Mutating a minibinder against a bacterial DUF5615 protein

The target was a bacterial DUF5615 domain-containing protein, possibly just one domain of it. Its binding site combined an exposed strand, the loop leading into it and a neighboring helical surface. All structures and binding effects here were computational calls, based on how a structure prediction model judged the interface, and none was measured.

Target sequence: MKFLLDVLVERAIAEWLREEGYDVVEVREIDSHLPDSAILQVALQENRIIITMDKDFGELAVRQGHSHCGIIRLPDVTILARKALLQSILQNRSDALSKGALITVGRQKIRIRYR

Starting binder: QQQEEEEEIPAAEIYVKAAEEIVKAAGSEKLKNALKELEKKAKNGDPGFLDAFEELDKIAKAQ

Co-folded model of the target and the binder:
Amino acid sequence: MKFLLDVLVERAIAEWLREEGYDVVEVREIDSHLPDSAILQVALQENRIIITMDKDFGELAVRQGHSHCGIIRLPDVTILARKALLQSILQNRSDALSKGALITVGRQKIRIRYR
Amino acid sequence: QQQEEEEEIPAAEIYVKAAEEIVKAAGSEKLKNALKELEKKAKNGDPGFLDAFEELDKIAKAQ
């Protein structure tokens, strides 16, 4: 699996994913000021799942019809908790990720939207 | 046009698994007890499970 990490996602999470053997690009390595629509375009062109904490990616993908290869939105928790949540999704929801789903980790519900 | 297939899954199990990893990494009696409380609330469908997770995360952060 290939990932593109939004600038809000900590470098330590990117490093952990690389240690797990994933192909990871961080948006800050391209351009820290890249607008969300450009991030979606890069991810689509490179077949990367976007990992973000920003509510706006779901809005762009769903309401504006932007194509994507998958999006995971993680909650505002500690870095240790965020890493553990992401690990659990990668281990237990690989089926949704293979379908390019939008996965939103909320307070009480995980919402999975298929295209 | 019809493709609005959507799943909603209770978050409790994912948060429990996340808490298990936190306890595994930093293990203390305080964290183990917080995990037990989280597991109890998650099993009972108690919406307070998220407050229990936040308490566990706070304990881990303080160590």
């Amino acid at each position: 699996m290939k990932f593109l990490l939004d600038v809000l996602v900590e470098r330590a999470i990117a490093e952990w994913l690389r240690e797990e053997g994933y192909d990871v690009v961080e948006v800050r390595e391209i351009d820290s000021h890249l607008p969300d629509s450009a991030i979606l375009q890069v991810a689509l062109q490179e077949n990367r799942i976007i990992i973000t904490m920003d509510k706006d990616f779901g809005e762009l993908a769903v309401r504006q019809g932007h194509s994507h290869c998958g999006i995971i939105r993680l909650p505002d928790v500690t870095i240790l908790a965020r890493k553990a949540l992401l690990q659990s999704i990668l281990q237990n929801r690989s089926d949704a990720l293979s379908k390019g789903a939008l996965i939103t980790v909320g307070r009480q519900k995980i919402r999975i939207r298929y295209r | 046009q019809q493709q609005e297939e959507e799943e909603e899954i209770p978050a409790a199990e994912i948060y429990v698994k996340a808490a298990e990893e936190i306890v595994k990494a930093a293990g203390s009696e305080k964290l183990k007890n917080a995990l037990k409380e989280l597991e109890k609330k998650a099993k009972n469908g108690d919406p307070g499970f998220l407050d229990a997770f936040e308490e566990l995360d706070k304990i881990a952060k303080a160590q």

The binder had 63 residues, so any residue numbered higher belongs to the target. In the starting model, the binder's strand ran along target I110 to Y114, joined by backbone hydrogen bonds. Its first helix lay against target L80 to N92, while its third helix reached T78, A81, R107 and Q108. Each mutant was made from the best design so far and compared with it.

1. E8->Y, on the binder's strand, ranked about level with the starting design. The glutamate had packed against target R111 and formed a salt bridge with it. Tyrosine kept the packing, hydrogen-bonded to R111 and also lay against K109. These contacts may have made up for the lost charge pair, but the mutation was not kept.

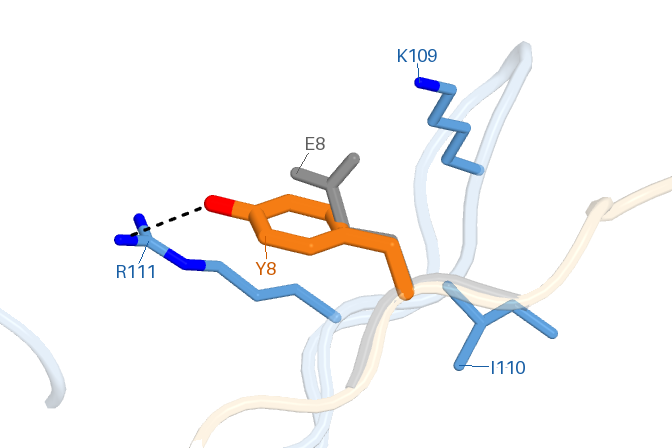
Binder E8->Y beside target K109, I110 and R111, with the old side chain in gray, the new one in orange and target residues in blue. Each close-up shows one of several predicted models, with close polar atoms joined by dashes; the description keeps to bonds found in a majority of the models.

2. E7->M on the strand, with A18->G in the first helix, was predicted to bind more weakly. E7 had hydrogen-bonded to target Y114 and packed against it, while A18 had rested on A84 and L85. The mutant could not be placed reliably, so its contacts were unknown. Methionine lacks the carboxylate, and glycine removes a methyl group and tends to loosen helices, so either could have been responsible. Both were dropped.

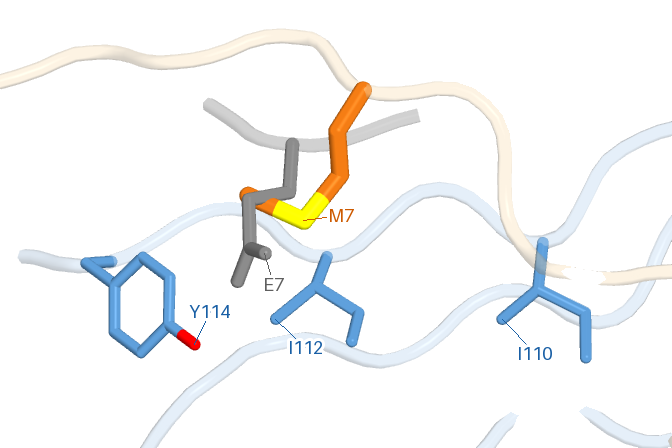
E7->M near target I110, I112 and Y114, with the mutant laid onto the earlier design's pose.

3. E6->L on the strand, with A11->S at the start of the first helix, was predicted to be tolerated, with no clear gain. Leucine gave up the salt bridges to target R111 and R113 but still packed on R113. Serine preserved the backbone hydrogen bond to Q108 and added bonds to the backbone of R107 and Q108. A small loss and a small gain may have cancelled, or neither mattered much. The starting design stayed in place.

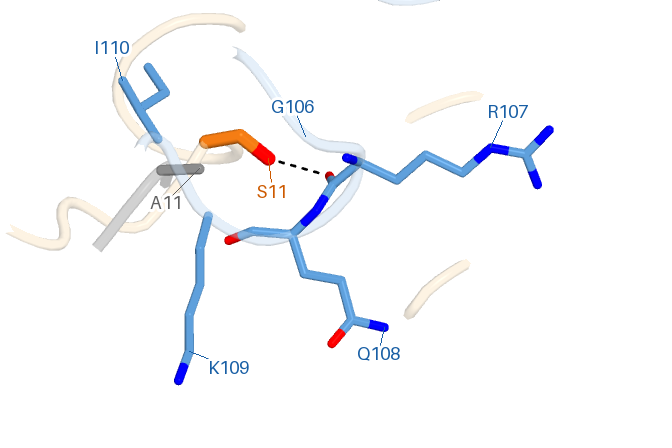
A11->S beside the target stretch from G106 to I110.

4. E4->Q in the N-terminal loop, with L50->A in the third helix, came out far ahead in the prediction. E4 had made no steady contact, whereas glutamine hydrogen-bonded to target R113 and packed against it. Alanine still touched R107, as leucine had. Binder I9 and A11 also gained packing on I110, and I14 gained a hydrogen bond to S88 through the backbone. Trimming position 50 may have let the binder settle closer, although the two mutations were not separated. Both were carried forward.

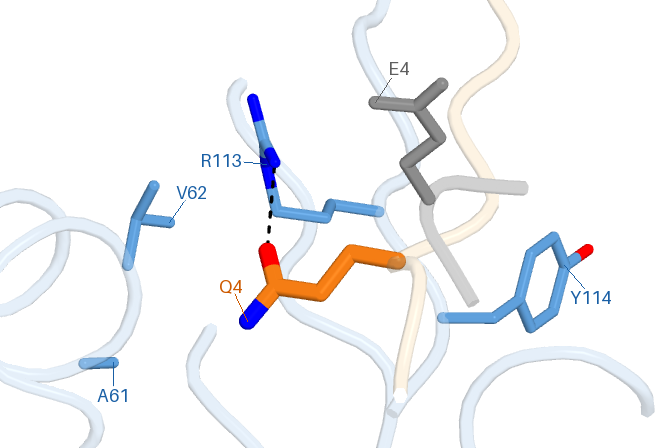
E4->Q with the target's A61, V62, R113 and Y114.

5. F49->L, in the third helix, was predicted to be very damaging and was discarded. The phenylalanine had packed against target Q108, and leucine made no lasting contact. Binder Y15 also lost its packing on V105 and G106, and E7 on I112, although F53 gained L85. The broad ring probably both covered Q108 and helped position its neighbors, which a smaller, branched side chain could not do.

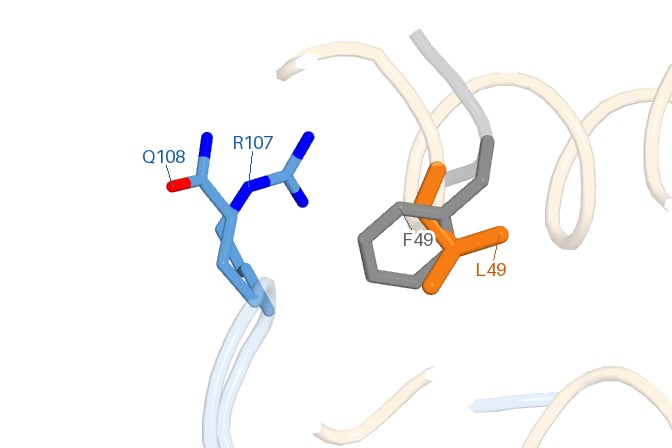
F49->L beside target R107 and Q108.

6. E7->F on the strand, with F49->S in the third helix, ranked far lower and was not kept. No trustworthy pose emerged. Phenylalanine could not supply the side-chain hydrogen bond that E7 had made to target Y114, and serine removed the ring that had lain on Q108. The previous mutant made position 49 a suspect, but this pair could not apportion the blame.

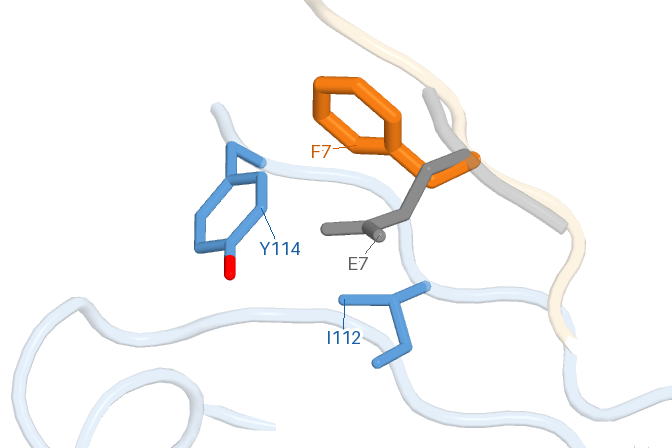
E7->F next to target I112 and Y114.

7. Q4->A in the loop, with A11->L in the first helix, was predicted to bind much more weakly. Alanine lost the hydrogen bond to target R113 and only grazed R113 and Y114. Leucine kept the packing on I110 but lost Q108 and K109, including the backbone bond to Q108. Binder E7 and E8 lost packing too. Since serine had fitted at position 11, leucine may have been too bulky for this close approach, though Q4->A could have contributed. Neither was retained.

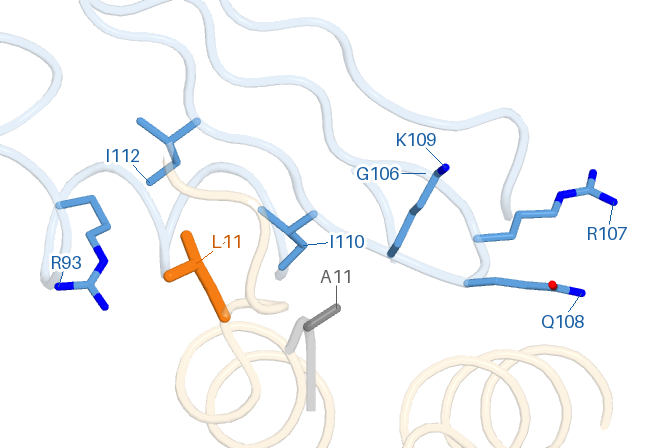
A11->L among target R93, G106 to I110, and I112.

8. F49->S, this time alone, came out far behind in the prediction and was dropped. Like leucine, serine failed to hold target Q108. The effect reached the distant end of the binder's strand, where Q4 lost its packing on R113 and E6 lost its salt bridge to R111. This mutation was therefore enough for a large predicted loss without E7->F, and it supported the idea that the ring steadied the whole pose.

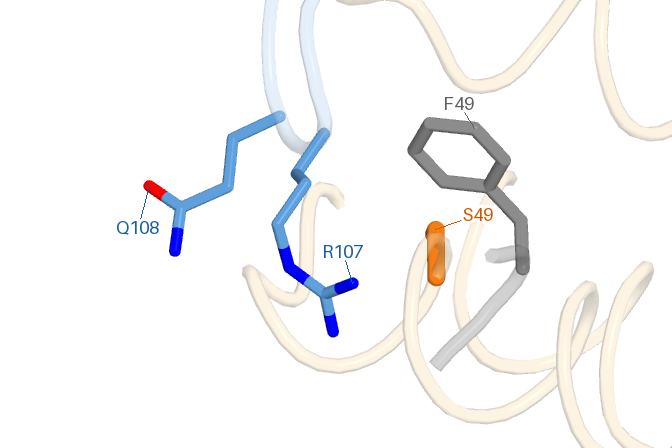
F49->S beside target R107 and Q108.

9. Y15->N in the first helix, with A50->M in the third, was expected to hurt binding badly. Tyrosine had spanned target L85, V105, G106 and R107 and hydrogen-bonded to the G106 backbone. The much shorter asparagine merely brushed L85. Methionine packed on R107 as alanine had. Losing the tyrosine's reach seemed the likelier cause, but renewed bulk at position 50 could also have counted. Both were discarded.

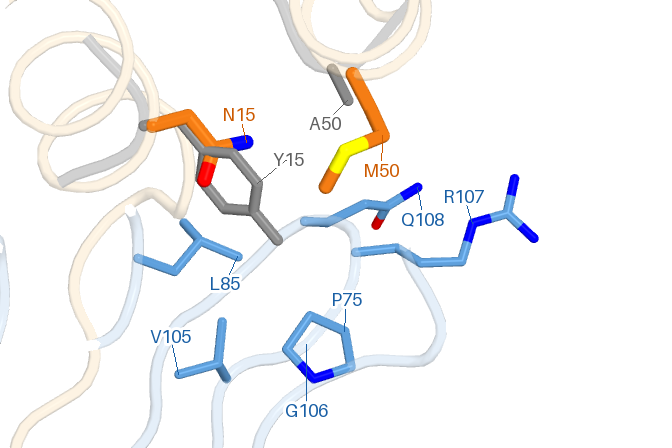
Y15->N and A50->M with target P75, L85 and V105 to Q108.

10. P10->Q, at the end of the binder's strand, ranked far lower and was not kept. Proline had hardly touched target Q108 and K109, and glutamine hardly touched R93, so the direct contacts explained little. Further along, binder E6 lost its salt bridges to R111 and R113. Glutamine may have been poorly suited to the junction between strand and helix, shifting the strand against the target.

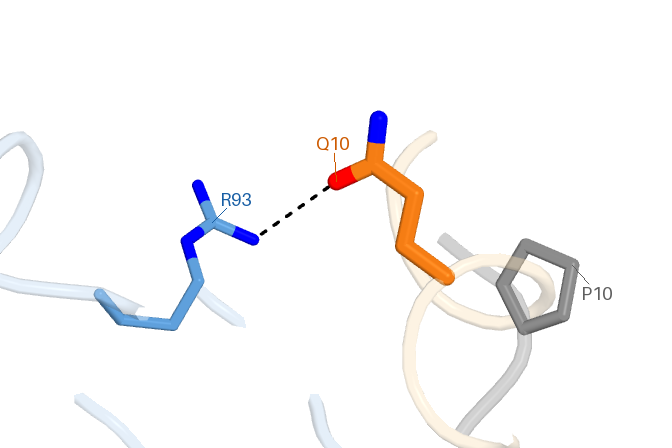
P10->Q near target R93, with the old binder laid onto the new pose.

11. F49->N with D57->A, both in the third helix, was predicted to be strongly damaging. Asparagine, like the earlier replacements, lost target Q108. D57 had hydrogen-bonded to both the side chain and the backbone of T78, whereas alanine simply packed on L80. Binder I14 also lost contacts with S88 and I89, and a new salt bridge from E7 to R93 did not compensate. Losing F49 might have explained the whole drop, leaving the cost of D57->A uncertain. Both were dropped.

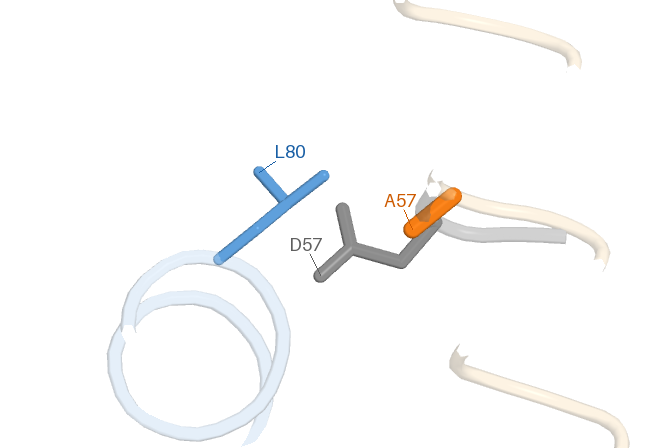
D57->A near target L80, with the old binder laid onto the new pose.

12. Q4->E in the loop, with P10->D at the strand's end, left predicted binding about unchanged. The restored glutamate now formed a salt bridge with target R113, and aspartate, like proline, only skimmed Q108 and K109. Proline was thus not indispensable here. Aspartate often caps the start of a helix, which might explain why it fared better than glutamine. The result also hinted that L50->A had driven the earlier gain, though P10->D clouded that comparison. The best design so far stayed as it was.

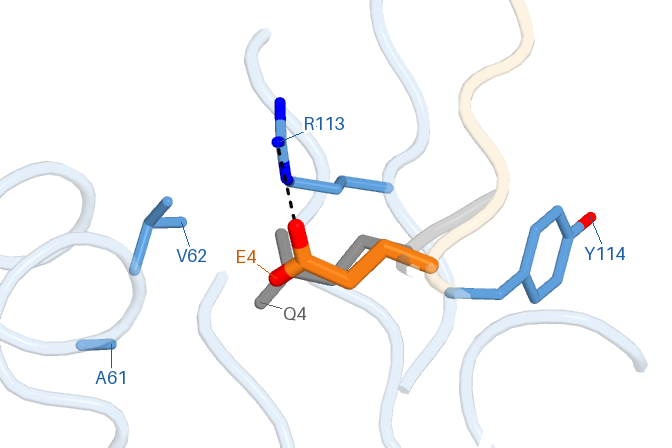
Q4->E with the target's A61, V62, R113 and Y114.

13. E8->K on the strand, with A11->V in the first helix, came out well behind in the prediction. Lysine lost the salt bridge to target R111 and found no stable partner, plausibly because R111 and K109 repelled it. Valine packed on K109 and I110 but, like leucine, lost the backbone bond to Q108. Charge and crowding were both reasonable explanations, and neither mutation was kept.

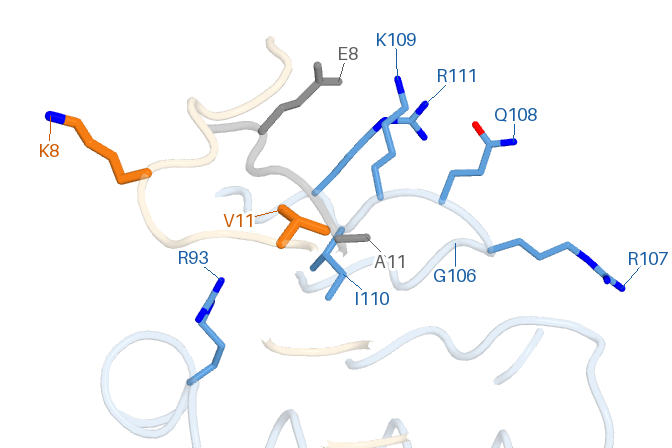
A11->V and E8->K with target R93 and G106 to R111.

14. E7->M on the strand, with D57->N in the third helix, was predicted to bind far more weakly. Methionine kept the backbone bond to target I112 but lost the packing there and all contact with Y114. Asparagine still packed on T78 and hydrogen-bonded to it, but no longer to its backbone. Every mutant that replaced E7 had now fallen behind, though always with a second mutation present. This pair was discarded too.

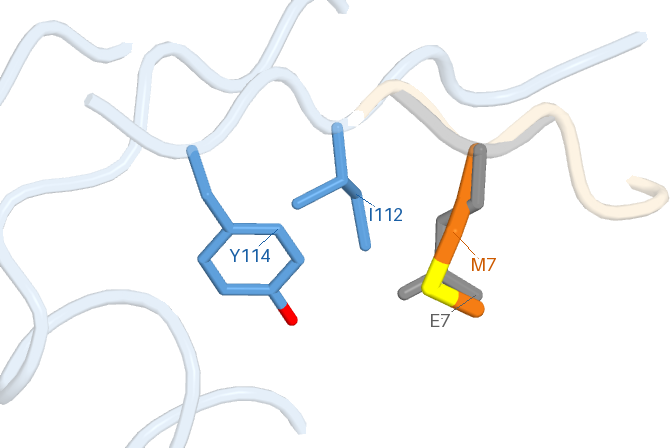
E7->M next to target I112 and Y114.

15. D51->K with A60->K, both in the third helix, ranked much lower and was dropped. D51 had formed a salt bridge with target R107, and lysine there made no consistent contact. K60 packed on L80, which alanine had scarcely reached, but binder Q4, E7 and I14 each lost an interaction. Placing a positive charge near R107 was the more obvious liability, although it was not tested alone.

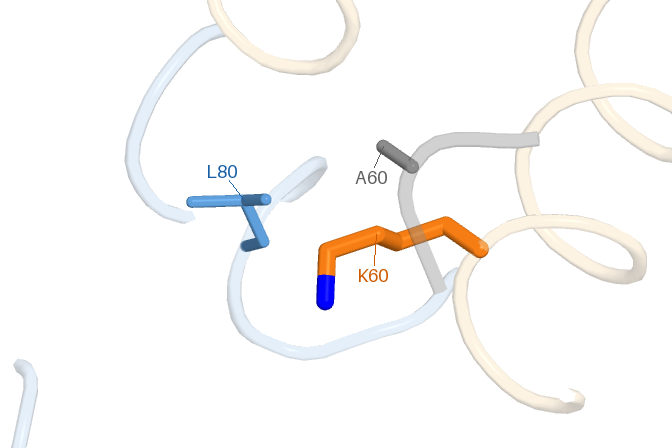
A60->K beside target L80.

16. E8->M on the strand, with E21->S in the first helix, was predicted to bind more tightly. Methionine traded the salt bridge for packing against both target K109 and R111, whose long stems offer a nonpolar surface. Serine gave up the glutamate's packing on Q87 and only lightly touched A84 and Q87. Some contacts disappeared elsewhere, including the bond from binder D57 to the T78 backbone. Since tyrosine had reached the same K109 and R111 without a gain, the contacts did not fully explain the result. Both mutations were carried forward.

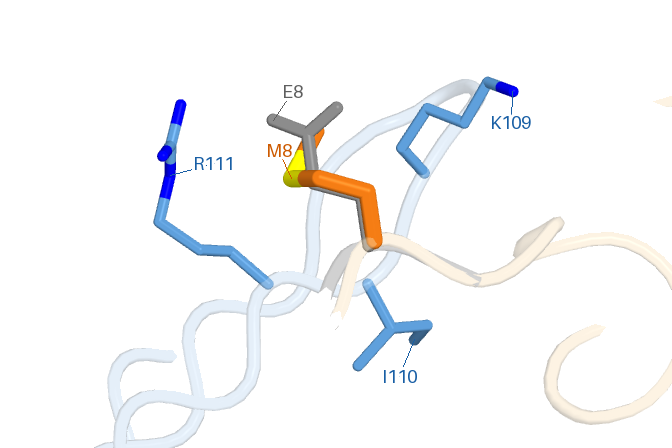
E8->M beside target K109, I110 and R111.

17. K61->R, near the end of the third helix, was predicted to be advantageous and was kept. In the best design so far, lysine had only brushed target T78. Arginine packed against both T78 and L80, although binder Y15 lost its packing on V105. With the charge unchanged, the benefit probably came from arginine's longer reach and flat end group.

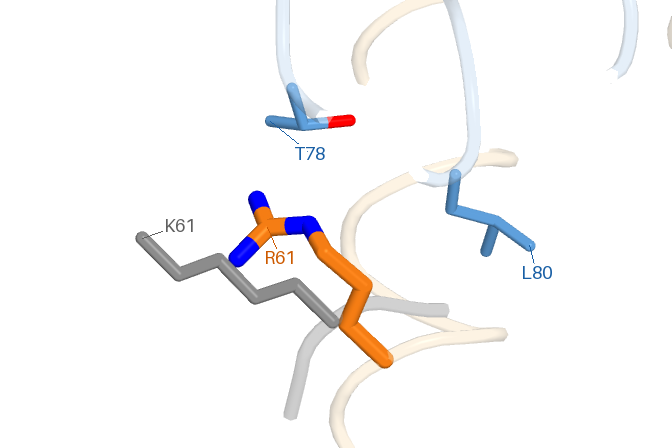
K61->R beside target T78 and L80.

The best design overall carried E4->Q, E8->M, E21->S, L50->A and K61->R. It ranked far higher than the starting design, and its interface was predicted with confidence.

Final binder: QQQQEEEMIPAAEIYVKAAESIVKAAGSEKLKNALKELEKKAKNGDPGFADAFEELDKIARAQ

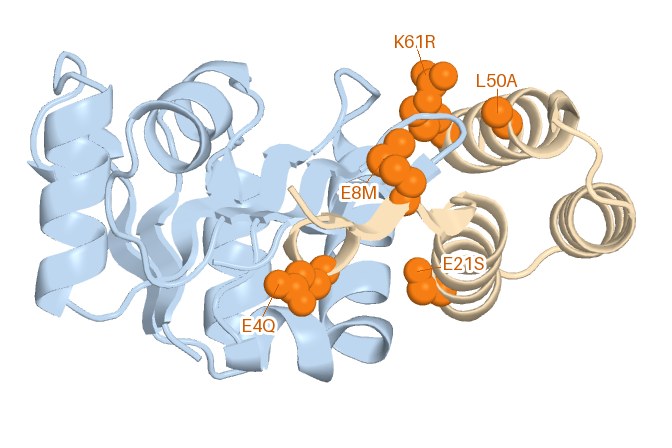
The final complex, with the target in pale blue, the binder in pale orange and the side chains that differ from the start as orange spheres.

For this target, the predictions favored a binder strand paired with the target's through backbone bonds at positions 5, 7 and 9, with glutamate at 7 reaching Y114. Position 8 accepted acidic, aromatic or nonpolar side chains beside R111, with methionine in the best design. Position 11 did best when small enough to keep its backbone bond to Q108. Binder I14, A18 and I22 covered the target's helical surface, and Y15 bridged from L85 to the G106 loop.

On the third helix, the clearest preference was for phenylalanine at 49 against target Q108. The favored design also had alanine at 50, acids at 51 and 54 facing R107, and D57 and R61 at the T78 and L80 end. The predictions argued most directly against replacing F49 with a smaller residue or putting glutamine at 10. On weaker evidence from paired mutations, they also disfavored nonpolar residues at 7, bulk at 11, a short side chain at 15, and lysine at 8 or 51 beside the target's arginines.